Our target was a tyrosine-protein phosphatase from Enterobacterales. The site combined a helical stretch with neighboring strands, loops and the C-terminal tail, and the binder was a nanobody of 115 residues. All the structures and binding effects we will discuss were computed, not measured.

Here is the target: MINCRRVKCGNVSFFRTSLSYSSGKAFPTTLDVLVDFRGRTAAEALFPFAKNIVHMPMDTVGESYRRSLNPTIGELVEFYIEIVDKHRVEFSKLFGIVASTPVVGFGCYFGKDRTGIASYLLARKFNATIDNIILDYTRSEYELRKNIDLFSAHWLKRNISKENYMRRLICPTQAIQSLDHYLAQRYGGIDYYLDKQLIV

And here is the starting nanobody: QVQLQESGGGLVQAGGSLRLSCAVSGISFIIPYMYWYRQAPGKQRELVAIIKINGGSAYADSAKGRFTISRDNTKNTVYLQMDNLKPEDTAVYYCNAIYKGREYWGQGTQVTVSS

Computed backbone of the complex, before any changes:
């Protein structure tokens, strides 16, 4: 699996992964539940490593970022802000799944943006430091770049150069730092966001 | 085996109200988290509301202020009170739960809001 790893936070752990190009790839364990954040146009895929698949699309926001030929860090941050503002009920269900399920994984197309935000919220609820969250988030860039050639059909279909496509795979520290700052300004901090805006 | 059965759907004029019920059967215990979803024609199934065993609840933006999720744990039943209904609320409404890593769905109940 591309960009696949276990995240451990105190007594809680979960798997995060890209769901793209999963054919012929091994998964580290059997999942009781896999949560799929991809949009409604994603074909139903067989994931033999998952006992149950929960579809939880988070694809109604970030259109301009995802369609941009040269996305900026500012546009990436706006996309993350839209996700935390628009998908609070979906994150609340994710917390419920994690609370009621022994072995959980989740992913989106790259496993970096929607998956990275989900991992950030879960890790923070279970007392991970912001520095460790950012280190895990930035690891996705390295994991995706190692497998860049597997995405060639995707950038060719969109008429984007390999170089411009690789710019979409960035996971800058500023993205999580700016999102954390937004949560402080908009919601009184991530702890208040978790406690007042989600059911956790 | 967990079974979910929705009821209370129907045809209602815009501005009207409906109360949906989801009866949980096949078990003697209370599932900690219960969900309402809806699916309009040609659209993705969307999460509408969540309720915890203690009554704590959350809502999608489209439902806030108009819909109220509740539960009666003595009857193992979850409710969705829908007020000030709009034509955009026309959908099949589904009860949903995840228990021991398995996802359960009811068969759905149709809600139709005429203008």
């Amino acid at each position: 699996m591309i960009n696949c790893r276990r995240v451990k936070c105190g007594n809680v752990s979960f798997f995060r992964t890209s769901l793209s190009y999963s054919s012929g790839k091994a998964f580290p364990t059997t999942l009781d539940v896999l949560v799929d954040f991809r949009g409604r146009t994603a074909a139903e895929a067989l994931f033999p490593f998952a006992k149950n698949i929960v579809h939880m699309p988070m694809d109604t926001v970030g259109e301009s970022y995802r369609r941009s030929l040269n996305p900026t860090i500012g546009e990436l941050v706006e996309f993350y802000i839209e996700i935390v503002d628009k998908h609070r009920v979906e994150f609340s269900k994710l917390f419920g799944i994690v609370a009621s399920t022994p072995v959980v994984g989740f992913g989106c197309y790259f496993g970096k943006d929607r998956t990275g935000i989900a991992s950030y919220l879960l890790a923070r609820k279970f007392n991970a430091t912001i520095d460790n969250i950012i280190l895990d988030y930035t690891r996705s860039e390295y994991e995706l770049r190692k497998n860049i050639d597997l995405f060639s059909a995707h950038w060719l279909k969109r008429n984007i150069s390999k170089e411009n496509y690789m710019r979409r795979l960035i996971c800058p520290t500023q993205a999580i730092q700016s999102l954390d700052h937004y949560l402080a300004q908009r919601y009184g901090g991530i702890d208040y966001y978790l406690d007042k805006q989600l059911i956790v | 085996q967990v079974q979910l059965q929705e009821s209370g759907g129907g045809l209602v004029q815009a501005g009207g109200s409906l109360r949906l019920s989801c009866a949980v059967s096949g078990i003697s215990f209370i599932i900690p988290y219960m969900y309402w979803y809806r699916q309009a024609p040609g659209k993705q199934r969307e999460l509408v509301a969540i309720i915890k065993i203690n009554g704590g609840s959350a809502y999608a933006d489209s439902a806030k202020g108009r819909f109220t999720i509740s539960r009666d744990n003595t009857k193992n039943t979850v409710y969705l009170q829908m007020d000030n209904l709009k034509p955009e609320d026309t959908a099949v409404y589904y009860c949903n739960a995840i228990y021991k890593g398995r996802e359960y769905w009811g068969q759905g109940t149709q809600v139709t809001v005429s203008s």

Numbering runs sequentially along each chain, rather than by an antibody scheme. In the starting model, the target's K93 was surrounded by the binder's Y35, Y37, L47, I50, N96 and E103. To one side, the binder's CDR2 lay against the target's tail at I199 and V200. Elsewhere, I98 of CDR3 rested on the target's V54 and I97, and framework D61 paired with the target's R88. Each round began from the best design so far, which we will call the parent.

## Round 1: CDR3

We began with I98G/G101F/R102K, which was computed to be strongly unfavorable. Glycine at 98 gave up the hydrophobic contact with the target's V54 and I97. Position 101, previously just brushing the surface, now laid a ring against the target's D32, T101 and P102 and made a backbone hydrogen bond to its N52. Position 102 stayed marginal. Losing the isoleucine may have outweighed the gains, though the changes were not separated. We kept the starting design.

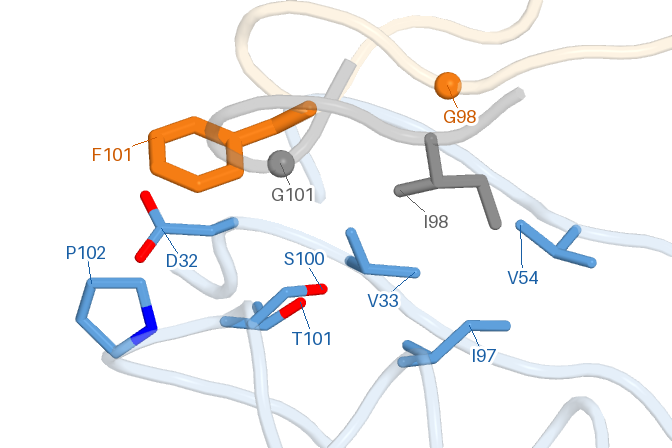
G101F and I98G near the target's D32, V54, I97 and P102, with old side chains in gray, new ones in orange and target residues in blue. Here and below, any dashes link polar atoms that lie close in one sampled model; some don't hold up in repeat predictions, and the text doesn't count them.

## Round 2: Position 101

G101K alone made the design less likely to bind, by the model. The lysine reached the target's P102 and formed a salt bridge with its D32, but also approached the positive charge of its K51. Meanwhile, the binder's I98 lost touch with the target's V54. Repulsion and lost packing may have cost more than the salt bridge returned, and the parent stayed.

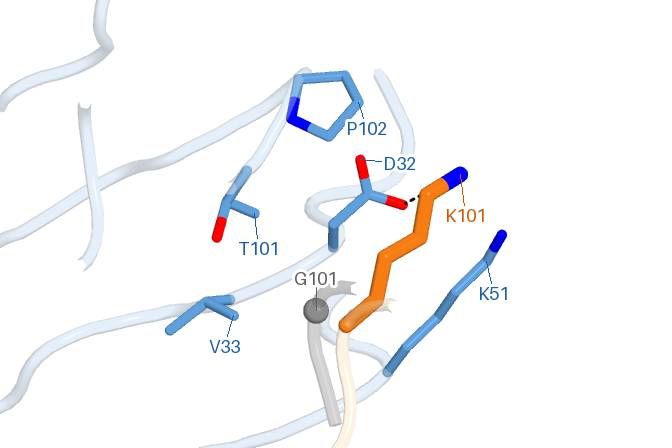
G101K beside the target's D32, K51 and P102.

## Round 3: Across the CDRs

Y33T/A58S/G101R was expected to hurt badly. In the parent, Y33 covered the target's G96, where the absence of a side chain leaves room for a ring, and A58 touched the target's I199. The variant could not be placed reliably, so we had no new contacts to read. Weaker packing was one possible cause, and the changes were dropped.

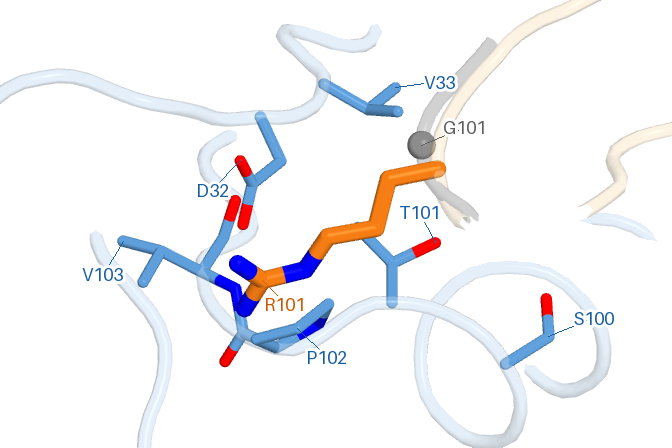
G101R, overlaid on the parent's pose, near the target's D32, T101 and P102.

## Round 4: CDR1 and position 101

Next came F29S/P32N/G101K, which was computed to be favorable. As in round 2, K101 replaced glycine's glancing contacts with packing against the target's D32 and P102 and a salt bridge to that aspartate, while I98 let go of the target's V54. This time, however, K101 also made a backbone hydrogen bond to the target's N52, without the close approach to its K51.

Notice that the CDR1 pair was all that distinguished this variant from round 2, yet neither position held the target before or after. Perhaps they acted indirectly, through loop shape. This became the parent.

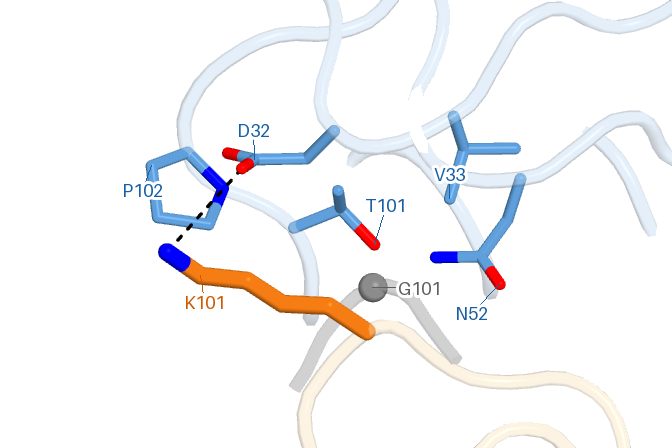
G101K with the target's D32, N52 and P102.

## Round 5: CDR1 and CDR2

With Y35P/G56S/A58Y, the model made binding far less likely. Y35 had lain against the target's K93, while A58 touched its I199 and G56 grazed it. No dependable arrangement emerged for the variant. Proline may have disturbed the strand around position 35, or tyrosine may have crowded the tail. Nothing was carried forward.

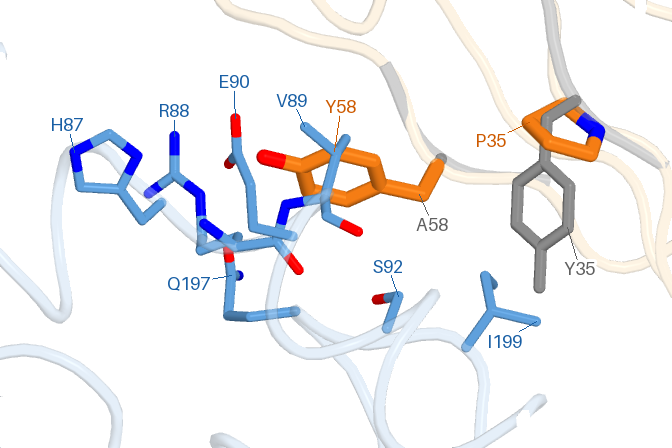
A58Y and Y35P, superimposed on the parent's pose, near the target's V89, S92 and I199.

## Round 6: CDR1 and CDR3

Y35T/R102K/E103F was computed to be very unfavorable. Phenylalanine at 103 spread over the target's V33, N52, V54 and I97, but sacrificed the salt bridge to its K93. T35 hydrogen-bonded to that lysine in place of the tyrosine's packing, and K102 had no lasting contact. The binder's Y37 also lost its hydrogen bond, and its K52 released the tail. Extra hydrophobic contact apparently could not replace that network, so the parent stood.

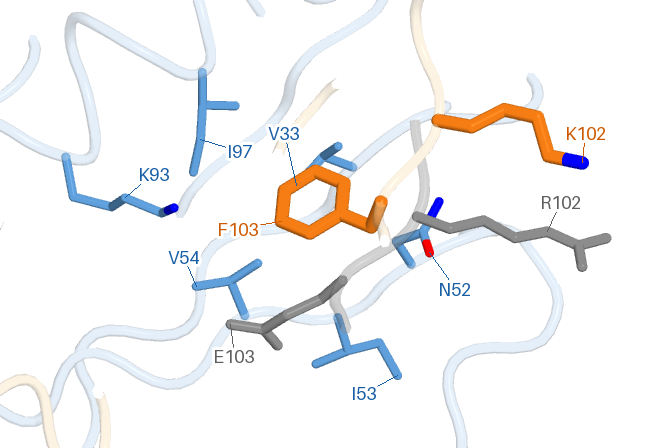
E103F and R102K near the target's N52, V54, K93 and I97.

## Round 7: Position 98

The single change I98L was expected to help. Both side chains sat against the target's I97, so the contacts did not explain the gain. Leucine branches farther from the backbone and may have fitted this hydrophobic spot more comfortably. L98 joined the parent.

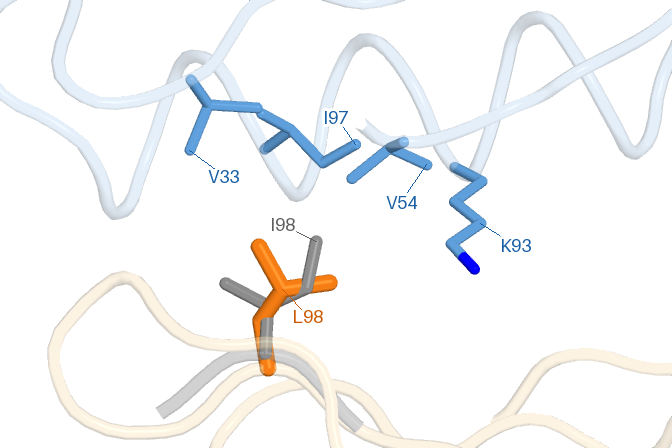
I98L among the target's V33, V54, K93 and I97.

## Round 8: Across the CDRs

I30L/S57T/R102K left the design about as likely to bind, by the model. Position 30 remained off the target, and 57 still only skimmed its I199. K102 settled against the target's N52, which arginine had merely brushed, and framework Q44 gained a hydrogen bond to the target's D59. These added contacts brought no clear benefit, and we kept the parent.

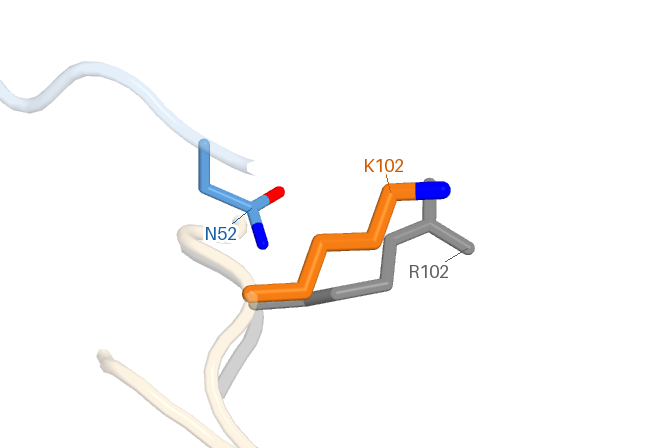
R102K beside the target's N52.

## Round 9: Positions 35, 51 and 102

The computation found Y35M/I51E/R102Q highly unfavorable. It gave no trustworthy complex to inspect. Methionine removed the ring that had flanked the target's K93, while R102 had had little contact to lose. The binder's I51 had no steady target contact, but this position usually points into a nanobody's core, where a charge could be destabilizing. The set was discarded.

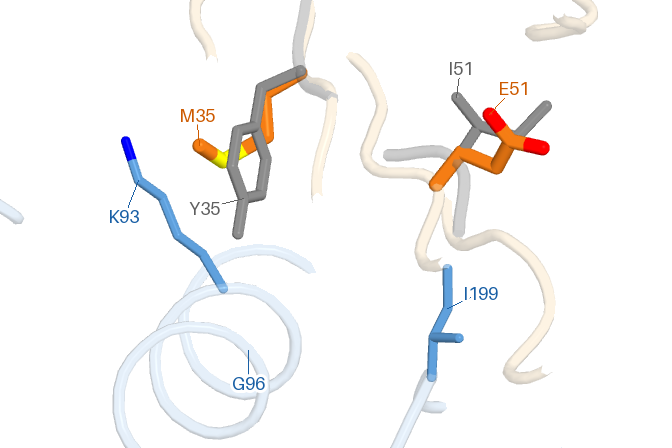
Y35M and I51E, placed on the parent's pose, with the target's K93, G96 and I199.

## Round 10: Position 100

K100R was expected neither to help nor to hurt. This CDR3 position kept its positive charge, and neither side chain engaged the target steadily. The hydrogen bond from Q44 to the target's D59 reappeared, again without evident benefit. The parent was unchanged.

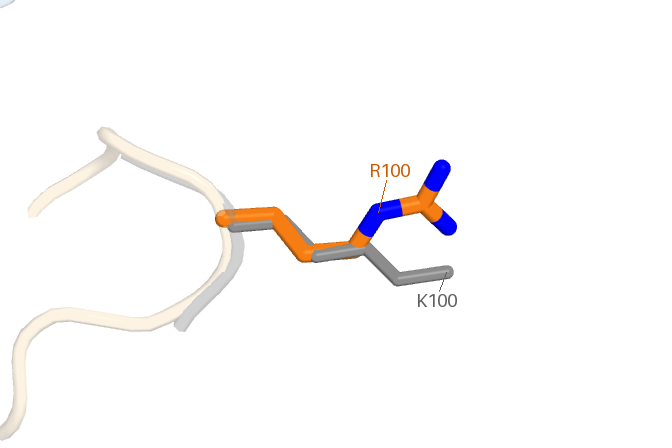
K100R, with no target residue near enough to be drawn.

## Round 11: CDR2 and CDR3

G56P/A58T/N96R was much less likely to bind, by the model. N96 had hydrogen-bonded to the target's K93, and positions 56 and 58 had faced its I199. Without a reliable pose we could only infer causes: arginine would bring bulk and positive charge beside that lysine, and proline could distort the CDR2 turn. We stayed with the parent.

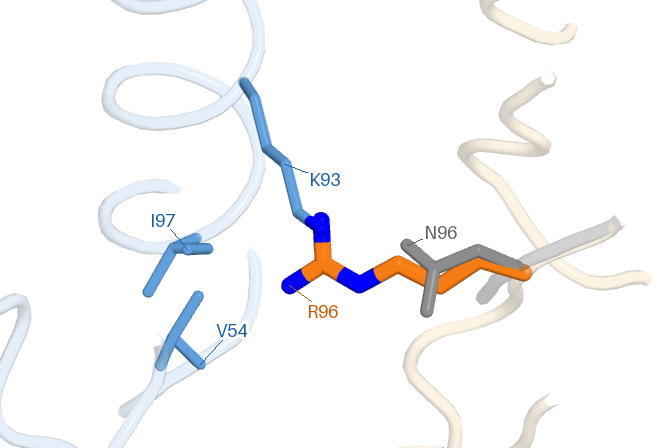
N96R, overlaid on the parent's pose, near the target's V54, K93 and I97.

## Round 12: Position 52

K52Y, in CDR2, was expected to hurt a great deal. The lysine had lain along the target's I199 and hydrogen-bonded to the backbone of its V200. Tyrosine met the target's L198 instead, while A58 lost its contact with the tail and D61 lost its salt bridge to the target's R88. Here one change was responsible, suggesting that the tail suited a flexible chain with a charged, hydrogen-bonding tip. The lysine stayed.

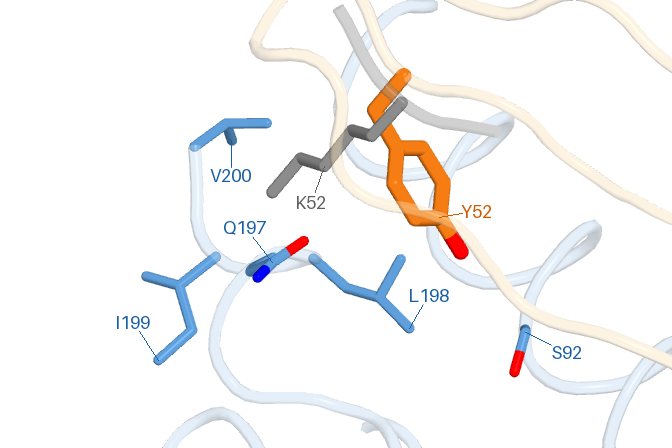
K52Y beside the target's L198, I199 and V200.

## Round 13: CDR1 and position 56

I30L/I31P/G56S made binding more likely, by the model. Serine at 56 rested against the target's I199, which glycine had hardly reached, and Q44 again bonded to the target's D59. Positions 30 and 31 stayed out of steady contact. The serine may have filled a small gap, or proline may have stiffened CDR1, but we could not assign the credit. All three entered the parent.

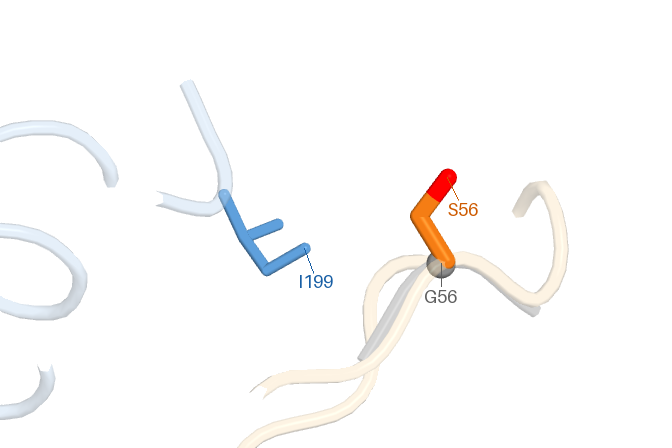
G56S next to the target's I199.

## Round 14: Positions 33, 101 and 103

Y33H/K101L/E103W came out of the computation as strongly unfavorable. It altered the ring over the target's G96 and removed the charges that had paired with its D32 and K93. The variant found no convincing placement, so the loss of those salt bridges was only a plausible explanation. We retained the parent.

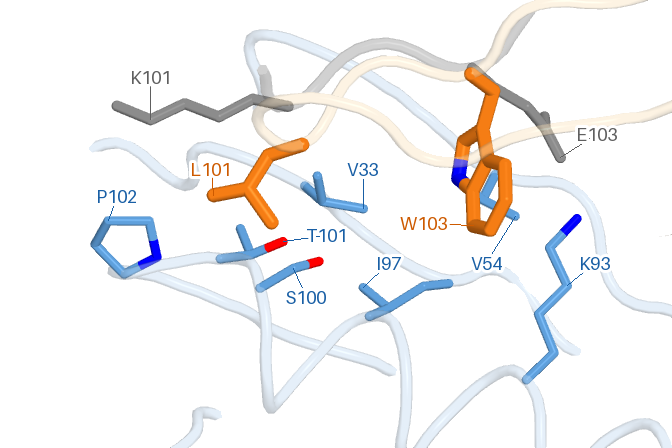
K101L and E103W, superimposed on the parent's pose, near the target's V54, K93 and P102.

## Round 15: Position 57

S57Q was computed to be roughly neutral. Like serine, glutamine at this CDR2 position only grazed the target's I199, although the binder's I50 now touched that residue too. The change was not kept.

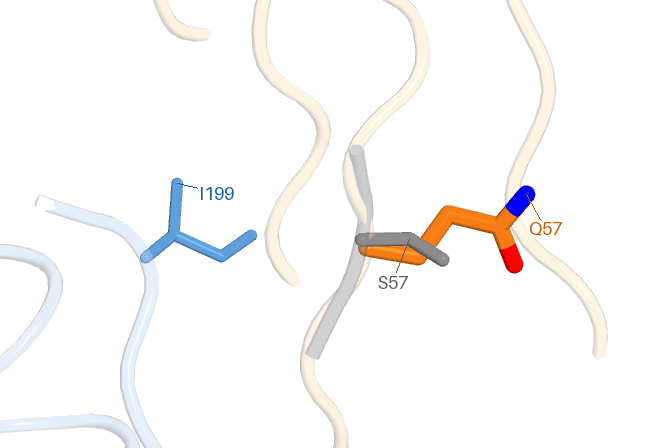
S57Q near the target's I199.

## What the predictions favored

The best design came from round 13 and carried F29S/I30L/I31P/P32N/G56S/I98L/G101K. By the model, it was far more likely to bind than the start, and its interface was predicted with confidence.

Here is its sequence: QVQLQESGGGLVQAGGSLRLSCAVSGISSLPNYMYWYRQAPGKQRELVAIIKINGSSAYADSAKGRFTISRDNTKNTVYLQMDNLKPEDTAVYYCNALYKKREYWGQGTQVTVSS

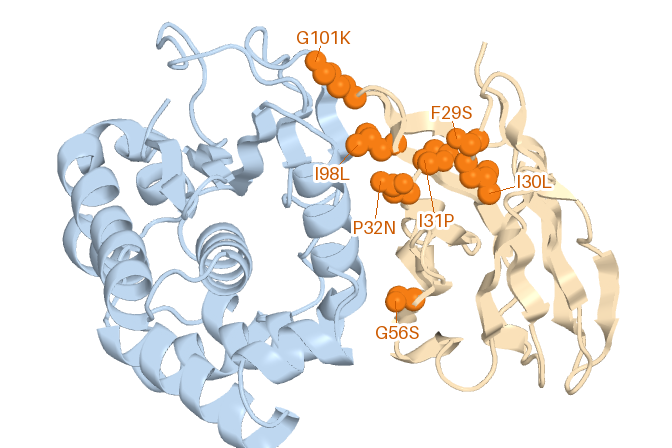
The final complex, with the target in pale blue, the binder in pale orange and side chains that differ from the start as orange spheres.

So what did this target want? The predictions favored keeping its K93 enclosed, with packing from the binder's Y35, L47 and I50, hydrogen bonds from Y37 and N96, and a negative charge at 103. Nearby, the best design kept Y33 over the target's G96 and D61 opposite its R88, and leucine at 98 was preferred against its I97. At the tail, the predictions favored lysine at binder position 52, alongside the small S56 and A58. Lysine at 101, facing the target's D32, was favored with F29S/P32N but not alone.

The clearest thing to avoid, by these predictions, was tyrosine at binder position 52. Every set that replaced the binder's Y33, Y35, A58, N96 or E103, or cut position 98 down to glycine, also fared much worse, though none of those changes was tested alone. Mild changes at the peripheral positions 57 and 100 made little predicted difference.